# Mutating an antibody Fv against a Nif11 domain

The target was a Nif11 domain-containing protein from the cyanobacterium Gloeobacter, possibly a single domain of the full protein. Its site combined helices and loops, with many acidic side chains around a few hydrophobic ones.

Target sequence: MATEALKGSELIDCAKANADLGMQVACERCGYGRDEALFFSELKRACAAIGIELEDFDELVIDSRRGIVDEGVEIAPDSTARL

Starting Fv: VH: EVQLQQSGTVLARPGASVKMSCEASGYTFTTFTFHWVKQRPGQGLEWIGAIKLRRGKTSYIQKFKGKAKLTAVTSTTSVYMELSSLTNEDSAVYYCTLEPQEDTEYYWGQGTLVTVSA VL: EIVLTQSPVTLSVTPGDSVSLSCRASRDIISFRHWFQQTSHESPRLLIKYASTLDSGIPSRFSGSGSGTDFTLSINSVETEDFGMYFCQQKRKGIITFGGGTKLEIK

Folding the sequences together gives this model.
Amino acid sequence: MATEALKGSELIDCAKANADLGMQVACERCGYGRDEALFFSELKRACAAIGIELEDFDELVIDSRRGIVDEGVEIAPDSTARL
Amino acid sequence: EVQLQQSGTVLARPGASVKMSCEASGYTFTTFTFHWVKQRPGQGLEWIGAIKLRRGKTSYIQKFKGKAKLTAVTSTTSVYMELSSLTNEDSAVYYCTLEPQEDTEYYWGQGTLVTVSA
Amino acid sequence: EIVLTQSPVTLSVTPGDSVSLSCRASRDIISFRHWFQQTSHESPRLLIKYASTLDSGIPSRFSGSGSGTDFTLSINSVETEDFGMYFCQQKRKGIITFGGGTKLEIK
């Protein structure tokens, strides 16, 4: 948990590391307390600086780490997020 | 000041197509996404889909795939929605909204009324 | 796809009352949670963004809270201009959905 609001690449790394816990948890852990509006605005800005258009927070959730569920195959023919 | 100007009221017959427009002005941001929202009389809001102005990338909720088609013209900062095979169910007010990449604000157009009748 | 269920469908109150409107999602919302107001036949306007942040120019009598699948809009001391429709909104995997709406009407 950061004591100061993270910026730039550190913010992106923090957001990605906490993305699967949801935006509210990531917001707090990245130093924005309960200010999700500021958190997401700064995150969008940080992504834009490296050429990434972040449309919503769930684009940070890494879903390609497992393409197969317990007994089936989960197929995502066109991956939607690349950060 | 950011403004979204939508095209005027459309009267159409069943089976026809209609194309409506939304033009943005007064903005200072460089990238943004337009969204379209349907509202039938006395009913709630229904998201149709979105288009990114620069890339022309579109997304639609399943219900509107094949019904709605979104296009964009970057030189005038305009987006268009075409509704095909109109029925009485398509009679509604259609709003465009603008979501900038660099901001958390949402901007709404004034709406376009579409009336489909025989 | 995520379904948003708003309750109550209609809320009949007297100006000065305090009220809470509920929105429940069919599964966890990872991304954002917004509230919109629509009075008369005008375009909707954003009231609360990201569950709890008031949009610019929105009176402080409005507040938002909640997380996970449940979020709430509260109006402390309803004023006559507040009567109208209220819609919750969420986004997940690039798809936006709205709740069915809560009508706030004068008793």

Every structure and binding effect described here was inferred by computation, not observed in an experiment. Binder residues are marked HC (heavy chain) or LC (light chain) and numbered sequentially along each chain; unmarked residues belong to the target.

In the starting model, LC Tyr50 lay against Met23, Glu36, Ala37 and Phe40, and LC Ile30 against Phe57, Asp58 and Val61. The CDR-H3 backbone hydrogen-bonded to Lys44, HC Lys52 formed a salt bridge with Glu55, and CDR-L3 met Asp56 and Asp58. Each mutant was built from and compared with the working design, the best sequence up to that point.

## HC Thr104Glu and LC Arg33Ser

This mutant scored below the starting design and had no reliable pose. HC Thr104, in CDR-H3, had grazed Ala37 and Ser41, while LC Arg33, in CDR-L1, had lightly touched Gln24 and Glu36. Adding a negative charge and removing a positive one probably suited this acidic surface poorly.

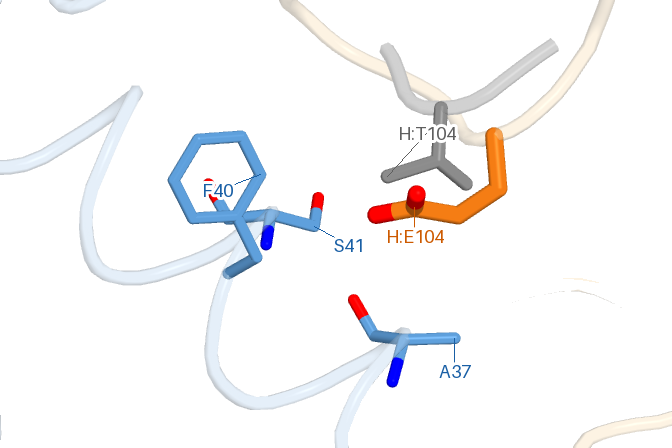
HC Thr104Glu is laid onto the earlier pose near Ala37, Phe40 and Ser41, with the old side chain gray, the new one orange and target residues blue. In every panel, a dashed line is a polar contact in that particular model; only those that persist from model to model count as bonds in the text.

## HC Arg55Thr with LC Ile30Val, Tyr50Trp and Gly94Lys

Together these mutations were predicted to weaken binding, and the Fv could not be placed with confidence. HC Arg55 had been peripheral, but LC Ile30 and LC Tyr50 had supplied much of the packing, and the LC Gly94 backbone had bonded to Asp56. Shrinking one packing residue while enlarging the other may have spoiled the fit.

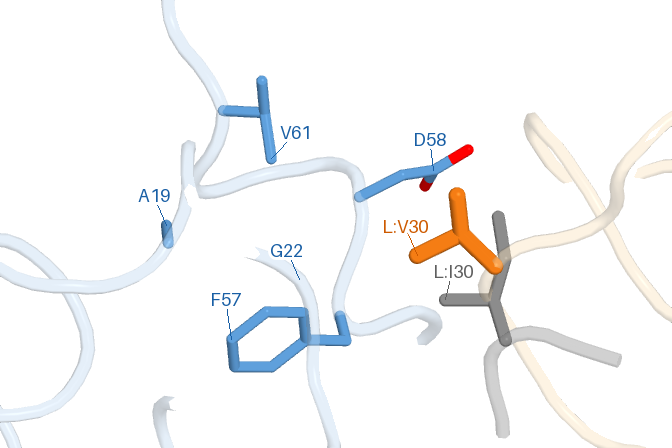
LC Ile30Val is shown with Phe57, Asp58 and Val61.

## HC Thr31Asn and Glu105Ala with LC Phe32Tyr and Lys93Asn

The mutant outperformed the starting sequence in silico and became the working design. HC Asn31 brushed Glu53 as threonine had, HC position 105 still made no steady contact, and LC Tyr32 lost phenylalanine's faint touch on Met23. LC Asn93, in CDR-L3, kept the hydrogen bond to Asp58, which came from the backbone and so did not require lysine. These contacts did not explain the gain.

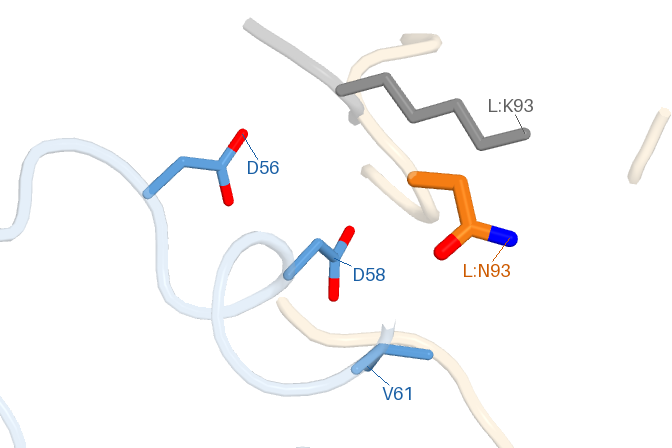
LC Lys93Asn is shown beside Asp56, Asp58 and Val61.

## HC Arg54Tyr and LC Arg92Asn

This pair was expected to reduce affinity sharply, and no dependable complex emerged. HC Arg54, in CDR-H2, had rested on Glu53 and formed a salt bridge with it, which neutral tyrosine cannot do. LC Arg92 had only skimmed Asp58, although its charge may also have helped.

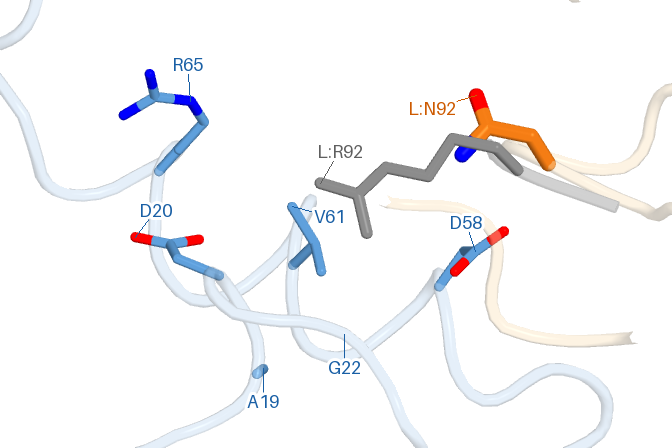
LC Arg92Asn is shown near Asp20, Asp58 and Val61.

## LC Ile30Thr and Ala51Val

The mutant scored far below the working design, with its position on the target unresolved. LC Ile30 had by then only grazed Gly22 and Met23, and LC Ala51, in CDR-L2, had no steady partner. Threonine is smaller and more polar than isoleucine, and valine bulkier than alanine, but such sparse contacts left the large drop unexplained.

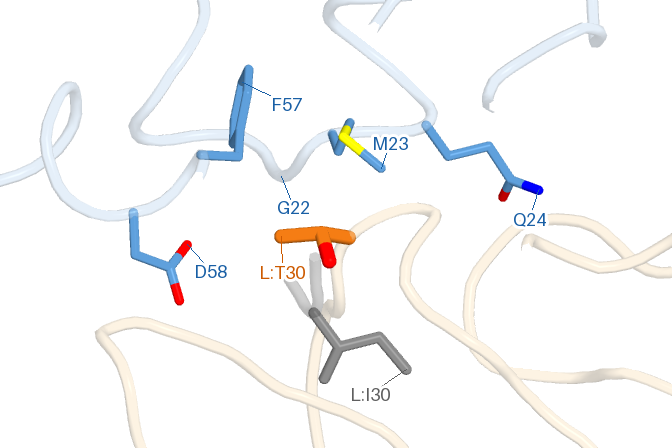
LC Ile30Thr is overlaid on the earlier pose near Gly22, Met23 and Phe57.

## LC Lys91Gln and Arg92Ser

These CDR-L3 mutations gave a much poorer predicted binder without a trustworthy pose. LC Lys91 had leaned on Asp56 and formed a salt bridge with it, and LC Arg92 had sat at the edge of Asp58. Glutamine and serine can hydrogen-bond, but neither offsets an aspartate's charge, a likely reason for the loss.

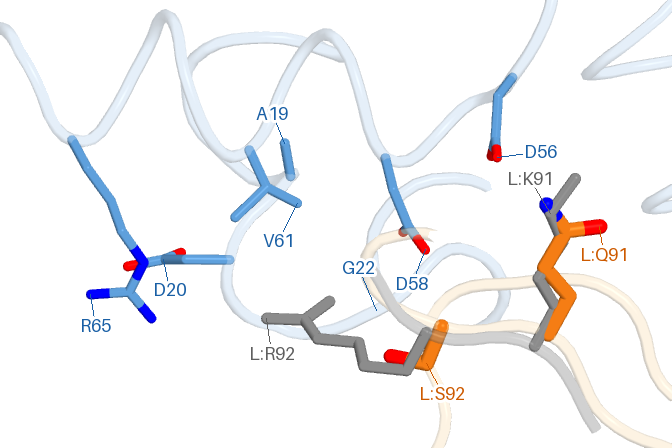
LC Lys91Gln and Arg92Ser are laid onto the earlier pose beside Asp56 and Asp58.

## HC Arg54Lys and Gln101Lys with LC Ile29Gly and Lys91Glu

This set underperformed heavily in silico and yielded no convincing complex. HC Gln101 had hydrogen-bonded to Lys44 and the Leu54 backbone and packed against Glu55; a lysine there risked repelling Lys44. LC Lys91Glu reversed the charge facing Asp56. HC Arg54Lys preserved the charge near Glu53 and LC Ile29Gly removed only a glancing contact with Gly22, but their effects could not be separated from the rest.

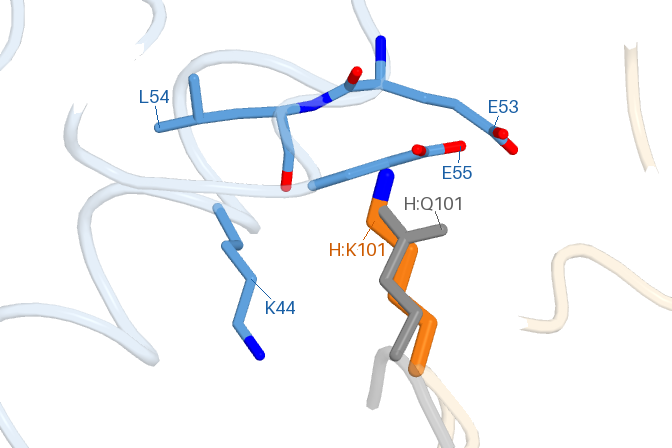
HC Gln101Lys is superimposed on the earlier pose among Lys44, Glu53, Leu54 and Glu55.

## LC Ala51Asn and Asn93Tyr

The pair was predicted to strengthen binding, and both mutations entered the working design. The pose shifted. LC Tyr93 retained the backbone bond to Asp58 and added packing against Asp58, Val61 and Val69, while LC Asn51 came just within reach of Gln24 and Glu36. An aromatic ring covering the valines was the most plausible source of the gain, though it was not tested alone.

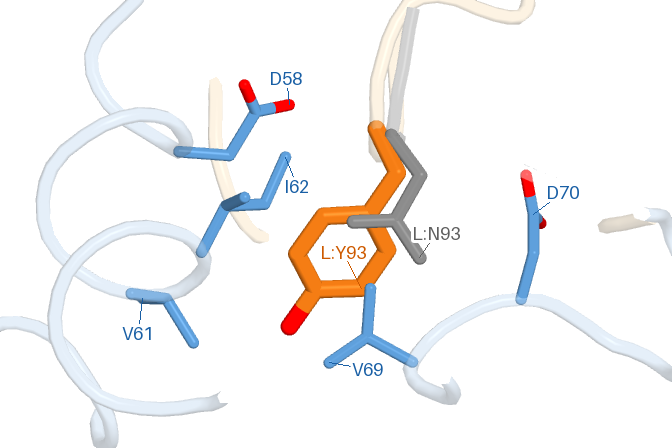
LC Asn93Tyr is shown near Asp58, Val61 and Val69, with the old binder laid onto the new pose.

## LC Arg92Tyr and Tyr93Arg

Swapping these neighbors was expected to reduce affinity greatly. In a shifted pose, LC Tyr92 traded arginine's slight contact with Asp58 for packing on Arg66. LC Arg93 kept the backbone bond to Asp58, bonded to the Arg65 backbone and lay against Arg65 and Arg66, but left the valines. HC Gly56 and HC Thr58 also gained hydrogen bonds to Glu74 and Gly72, respectively. The new contacts apparently did not make up for losing hydrophobic packing and placing an arginine among arginines.

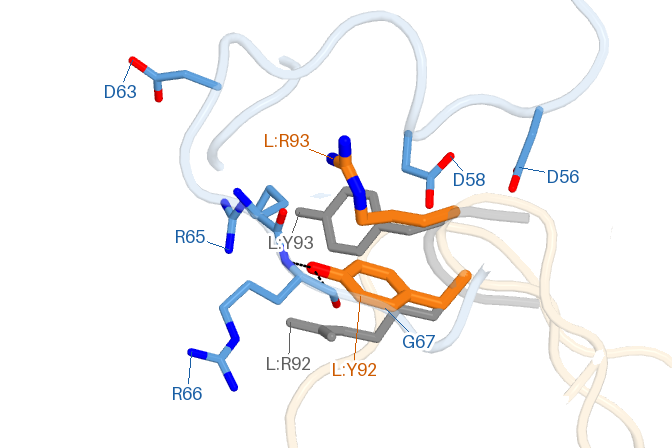
LC Arg92Tyr and Tyr93Arg are shown near Asp58, Arg65 and Arg66, with the old binder laid onto the new pose.

## HC Lys52Ile and Ser59His with LC Thr53Val and Gly94His

This mutant scored well below the working design and could not be reliably positioned. Isoleucine could not reproduce the CDR-H2 salt bridge from HC Lys52 to Glu55, the clearest chemical cost. LC Thr53 had packed against Ala37, whereas the two histidines added bulk where HC Ser59 had no steady contact and LC Gly94 had just reached Asp58.

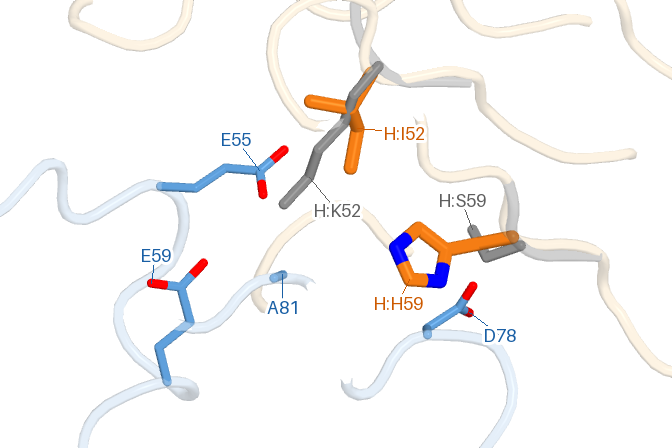
HC Lys52Ile and Ser59His are overlaid on the earlier pose near Glu55, Glu59 and Asp78.

## HC Arg54Ile and LC Tyr32Ile

A far poorer predicted binder resulted, with no well-defined pose. As with tyrosine earlier, isoleucine at HC position 54 removed the charge that paired with Glu53. LC Tyr32 had made only slight contact with Met23, but exchanging its flat ring for a branched chain may have contributed.

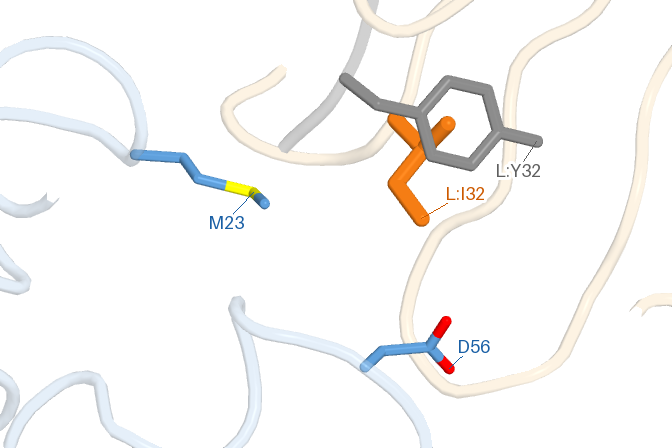
LC Tyr32Ile is shown with Met23 and Asp56.

## HC Lys52Glu and LC Arg92His

These mutations were predicted to weaken binding severely, leaving the complex uncertain. HC Glu52 put a carboxylate where lysine had paired with Glu55, probably turning attraction into repulsion. Histidine, mostly uncharged at neutral pH, also gave up the positive charge of LC Arg92 near Asp58.

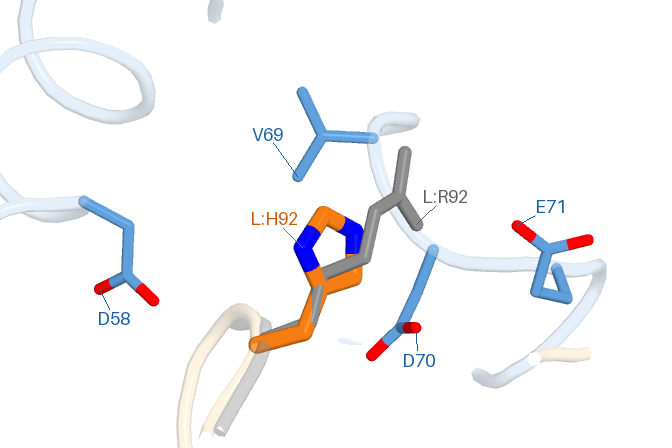
LC Arg92His is laid onto the earlier pose near Asp58, Asp70 and Glu71.

## LC Ile30Leu and Lys91Tyr

The mutant fell far short of the working design in silico and had no credible pose. LC Ile30 had packed against Gly22 and Asp58, with a backbone-to-backbone hydrogen bond to Met23. Leucine branches differently and may have fitted less well. LC Tyr91, like glutamine and glutamate before it, could not form the salt bridge to Asp56.

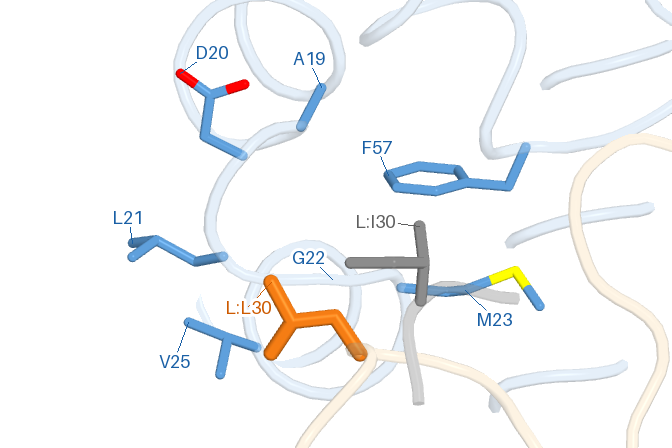
LC Ile30Leu is superimposed on the earlier pose near Gly22, Met23 and Phe57.

## LC Tyr50Leu and Thr53Leu

Two leucines in CDR-L2 were expected to lower affinity substantially, and the modelled placement was unreliable. LC Tyr50 had spanned Met23, Glu36, Ala37 and Phe40, with LC Thr53 alongside on Ala37. Since the earlier mutant carrying tryptophan had also scored lower, this surface may need tyrosine's particular shape more than hydrophobicity or size.

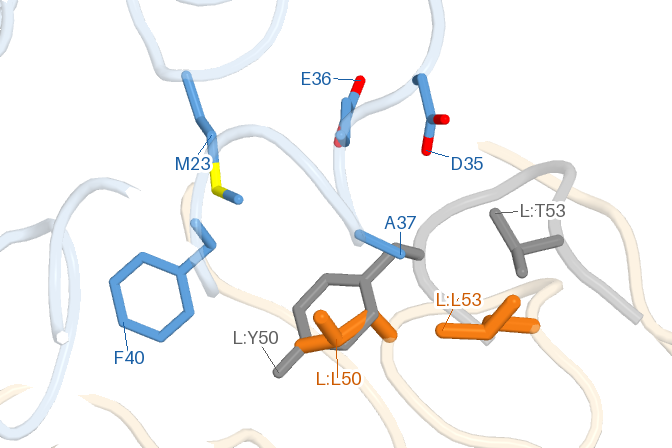
LC Tyr50Leu and Thr53Leu are shown against Met23, Glu36, Ala37 and Phe40.

## HC Lys57Arg and LC Ile30Gly

This pair scored much lower than the working design, and no pose could be trusted. The HC change was conservative and affected a residue without steady contact. Suspicion therefore fell on LC Gly30, which removed the side chain lying against Gly22 and Asp58 and may have loosened the backbone bonded to Met23.

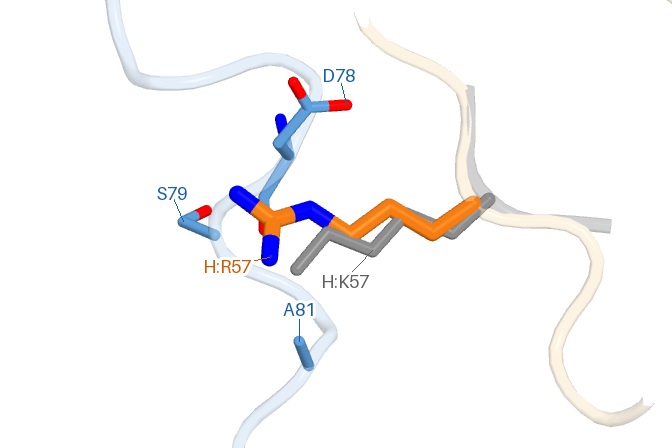
HC Lys57Arg is overlaid on the earlier pose near Asp78, Ser79 and Ala81.

## HC Ser59Gly and LC Gly94Leu

Predicted binding weakened markedly, and the binding mode became unclear. HC Ser59 had no steady partner and LC Gly94 only skirted Asp58, so lost contacts offered little explanation. Mutants with lysine, histidine and leucine at LC position 94 all scored lower, suggesting that CDR-L3 needed glycine's small size or backbone freedom.

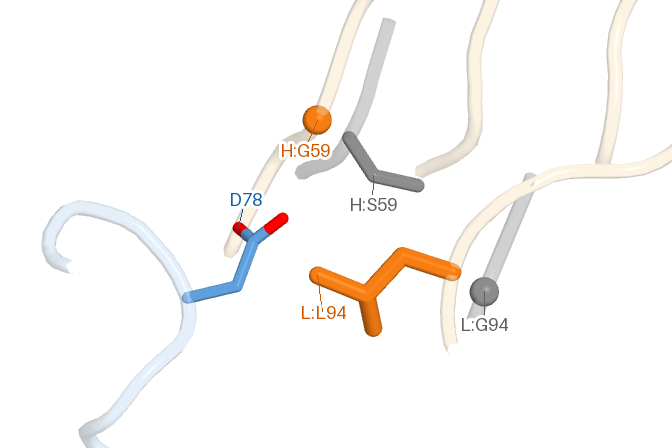
HC Ser59Gly and LC Gly94Leu are laid onto the earlier pose, with Asp78 drawn.

## HC Lys52His and LC Arg33Gln

The mutant underperformed by a wide margin in silico, with no dependable placement. HC Lys52 had paired with Glu55, and LC Arg33, by then more engaged than at the start, had rested on Gln24 and formed a salt bridge with Glu36. Largely neutral replacements probably forfeited these charge pairs on both chains.

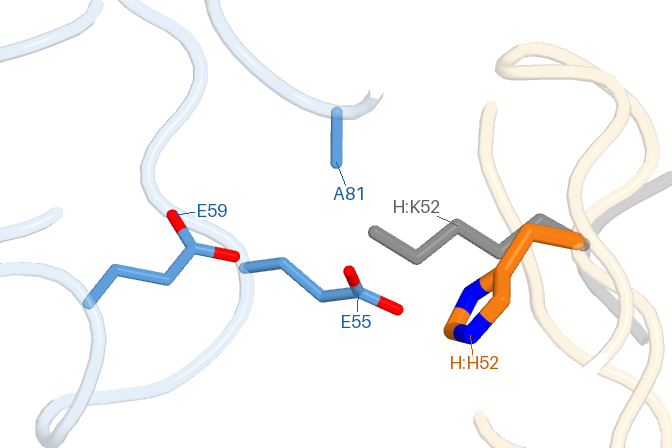
HC Lys52His is superimposed on the earlier pose near Glu55 and Glu59.

## LC Lys91Arg and Tyr93Trp

These mutations were expected to enhance affinity and were carried forward. LC Arg91 stayed positive but only brushed Asp56 and Asp58, without lysine's salt bridge. LC Trp93 kept the backbone bond to Asp58 and the packing on Asp58 and Val61, though not on Val69.

As the pose shifted, LC Tyr32 gained packing on Phe40, HC Gln101 settled against Glu53, and LC Ser31 exchanged a hydrogen bond to Asp58 for one to the Met23 backbone. LC Ile30 lost its bond to Met23 and its packing on Asp58. The benefit may have come from this wider rearrangement, and neither mutation could be credited alone.

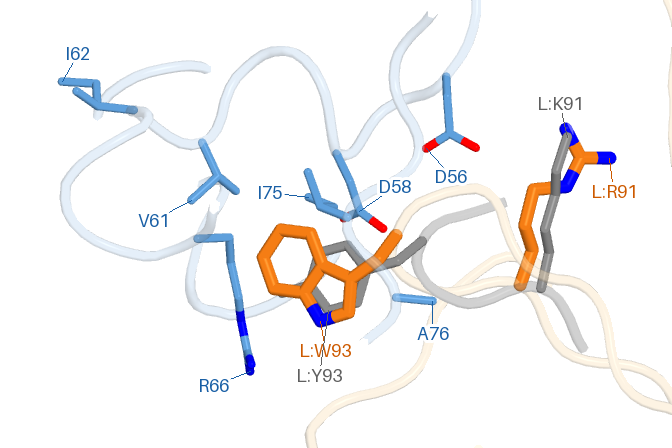
LC Lys91Arg and Tyr93Trp are shown near Asp56, Asp58 and Val61.

## The final design

That last mutant was the best overall and a far better predicted binder than the start, with a moderately confident modelled interface. It carried HC Thr31Asn and Glu105Ala, and LC Phe32Tyr, Ala51Asn, Lys91Arg and Lys93Trp.

Final Fv: VH: EVQLQQSGTVLARPGASVKMSCEASGYTFTNFTFHWVKQRPGQGLEWIGAIKLRRGKTSYIQKFKGKAKLTAVTSTTSVYMELSSLTNEDSAVYYCTLEPQEDTAYYWGQGTLVTVSA VL: EIVLTQSPVTLSVTPGDSVSLSCRASRDIISYRHWFQQTSHESPRLLIKYNSTLDSGIPSRFSGSGSGTDFTLSINSVETEDFGMYFCQQRRWGIITFGGGTKLEIK

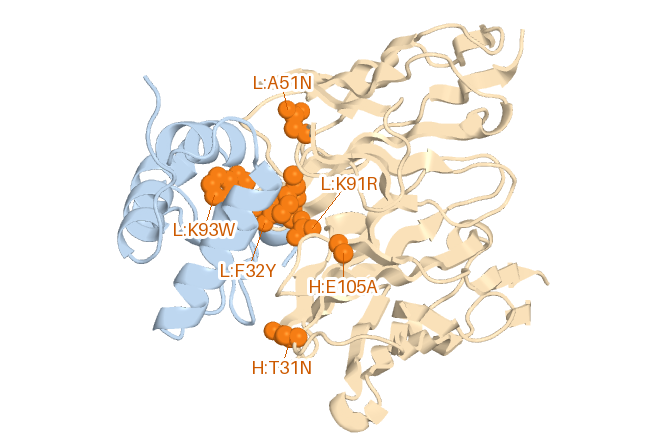
The final complex is shown with the target pale blue, the binder pale orange and side chains that differ from the start as orange spheres.

## What the predictions favored

Every mutant combined several changes, so preferences at single positions remained inferences. The predictions favored aromatic side chains over the exposed hydrophobic residues: LC Tyr50 on Met23, Ala37 and Phe40, LC Tyr32 on Met23, Phe40 and Phe57, and tyrosine or tryptophan at LC position 93 on Val61.

They also favored positive side chains facing the acidic ones. In the final model, HC Arg54 formed a salt bridge with Glu53, LC Arg33 with Glu36 and LC Arg92 with Asp58, while HC Lys52 lay against Glu55. At LC position 91, near Asp56, lysine or arginine was preferred. Backbone hydrogen bonds from HC Gln101 and HC Asp103 to Lys44, and from LC framework Gly66 and Gly68 to Gln24, further supported the interface.

The changes to avoid, by these predictions, were neutralizing or reversing those positive charges, putting arginine at LC position 93, and replacing LC Tyr50, Ile30 or Gly94, even where the residue made little direct contact.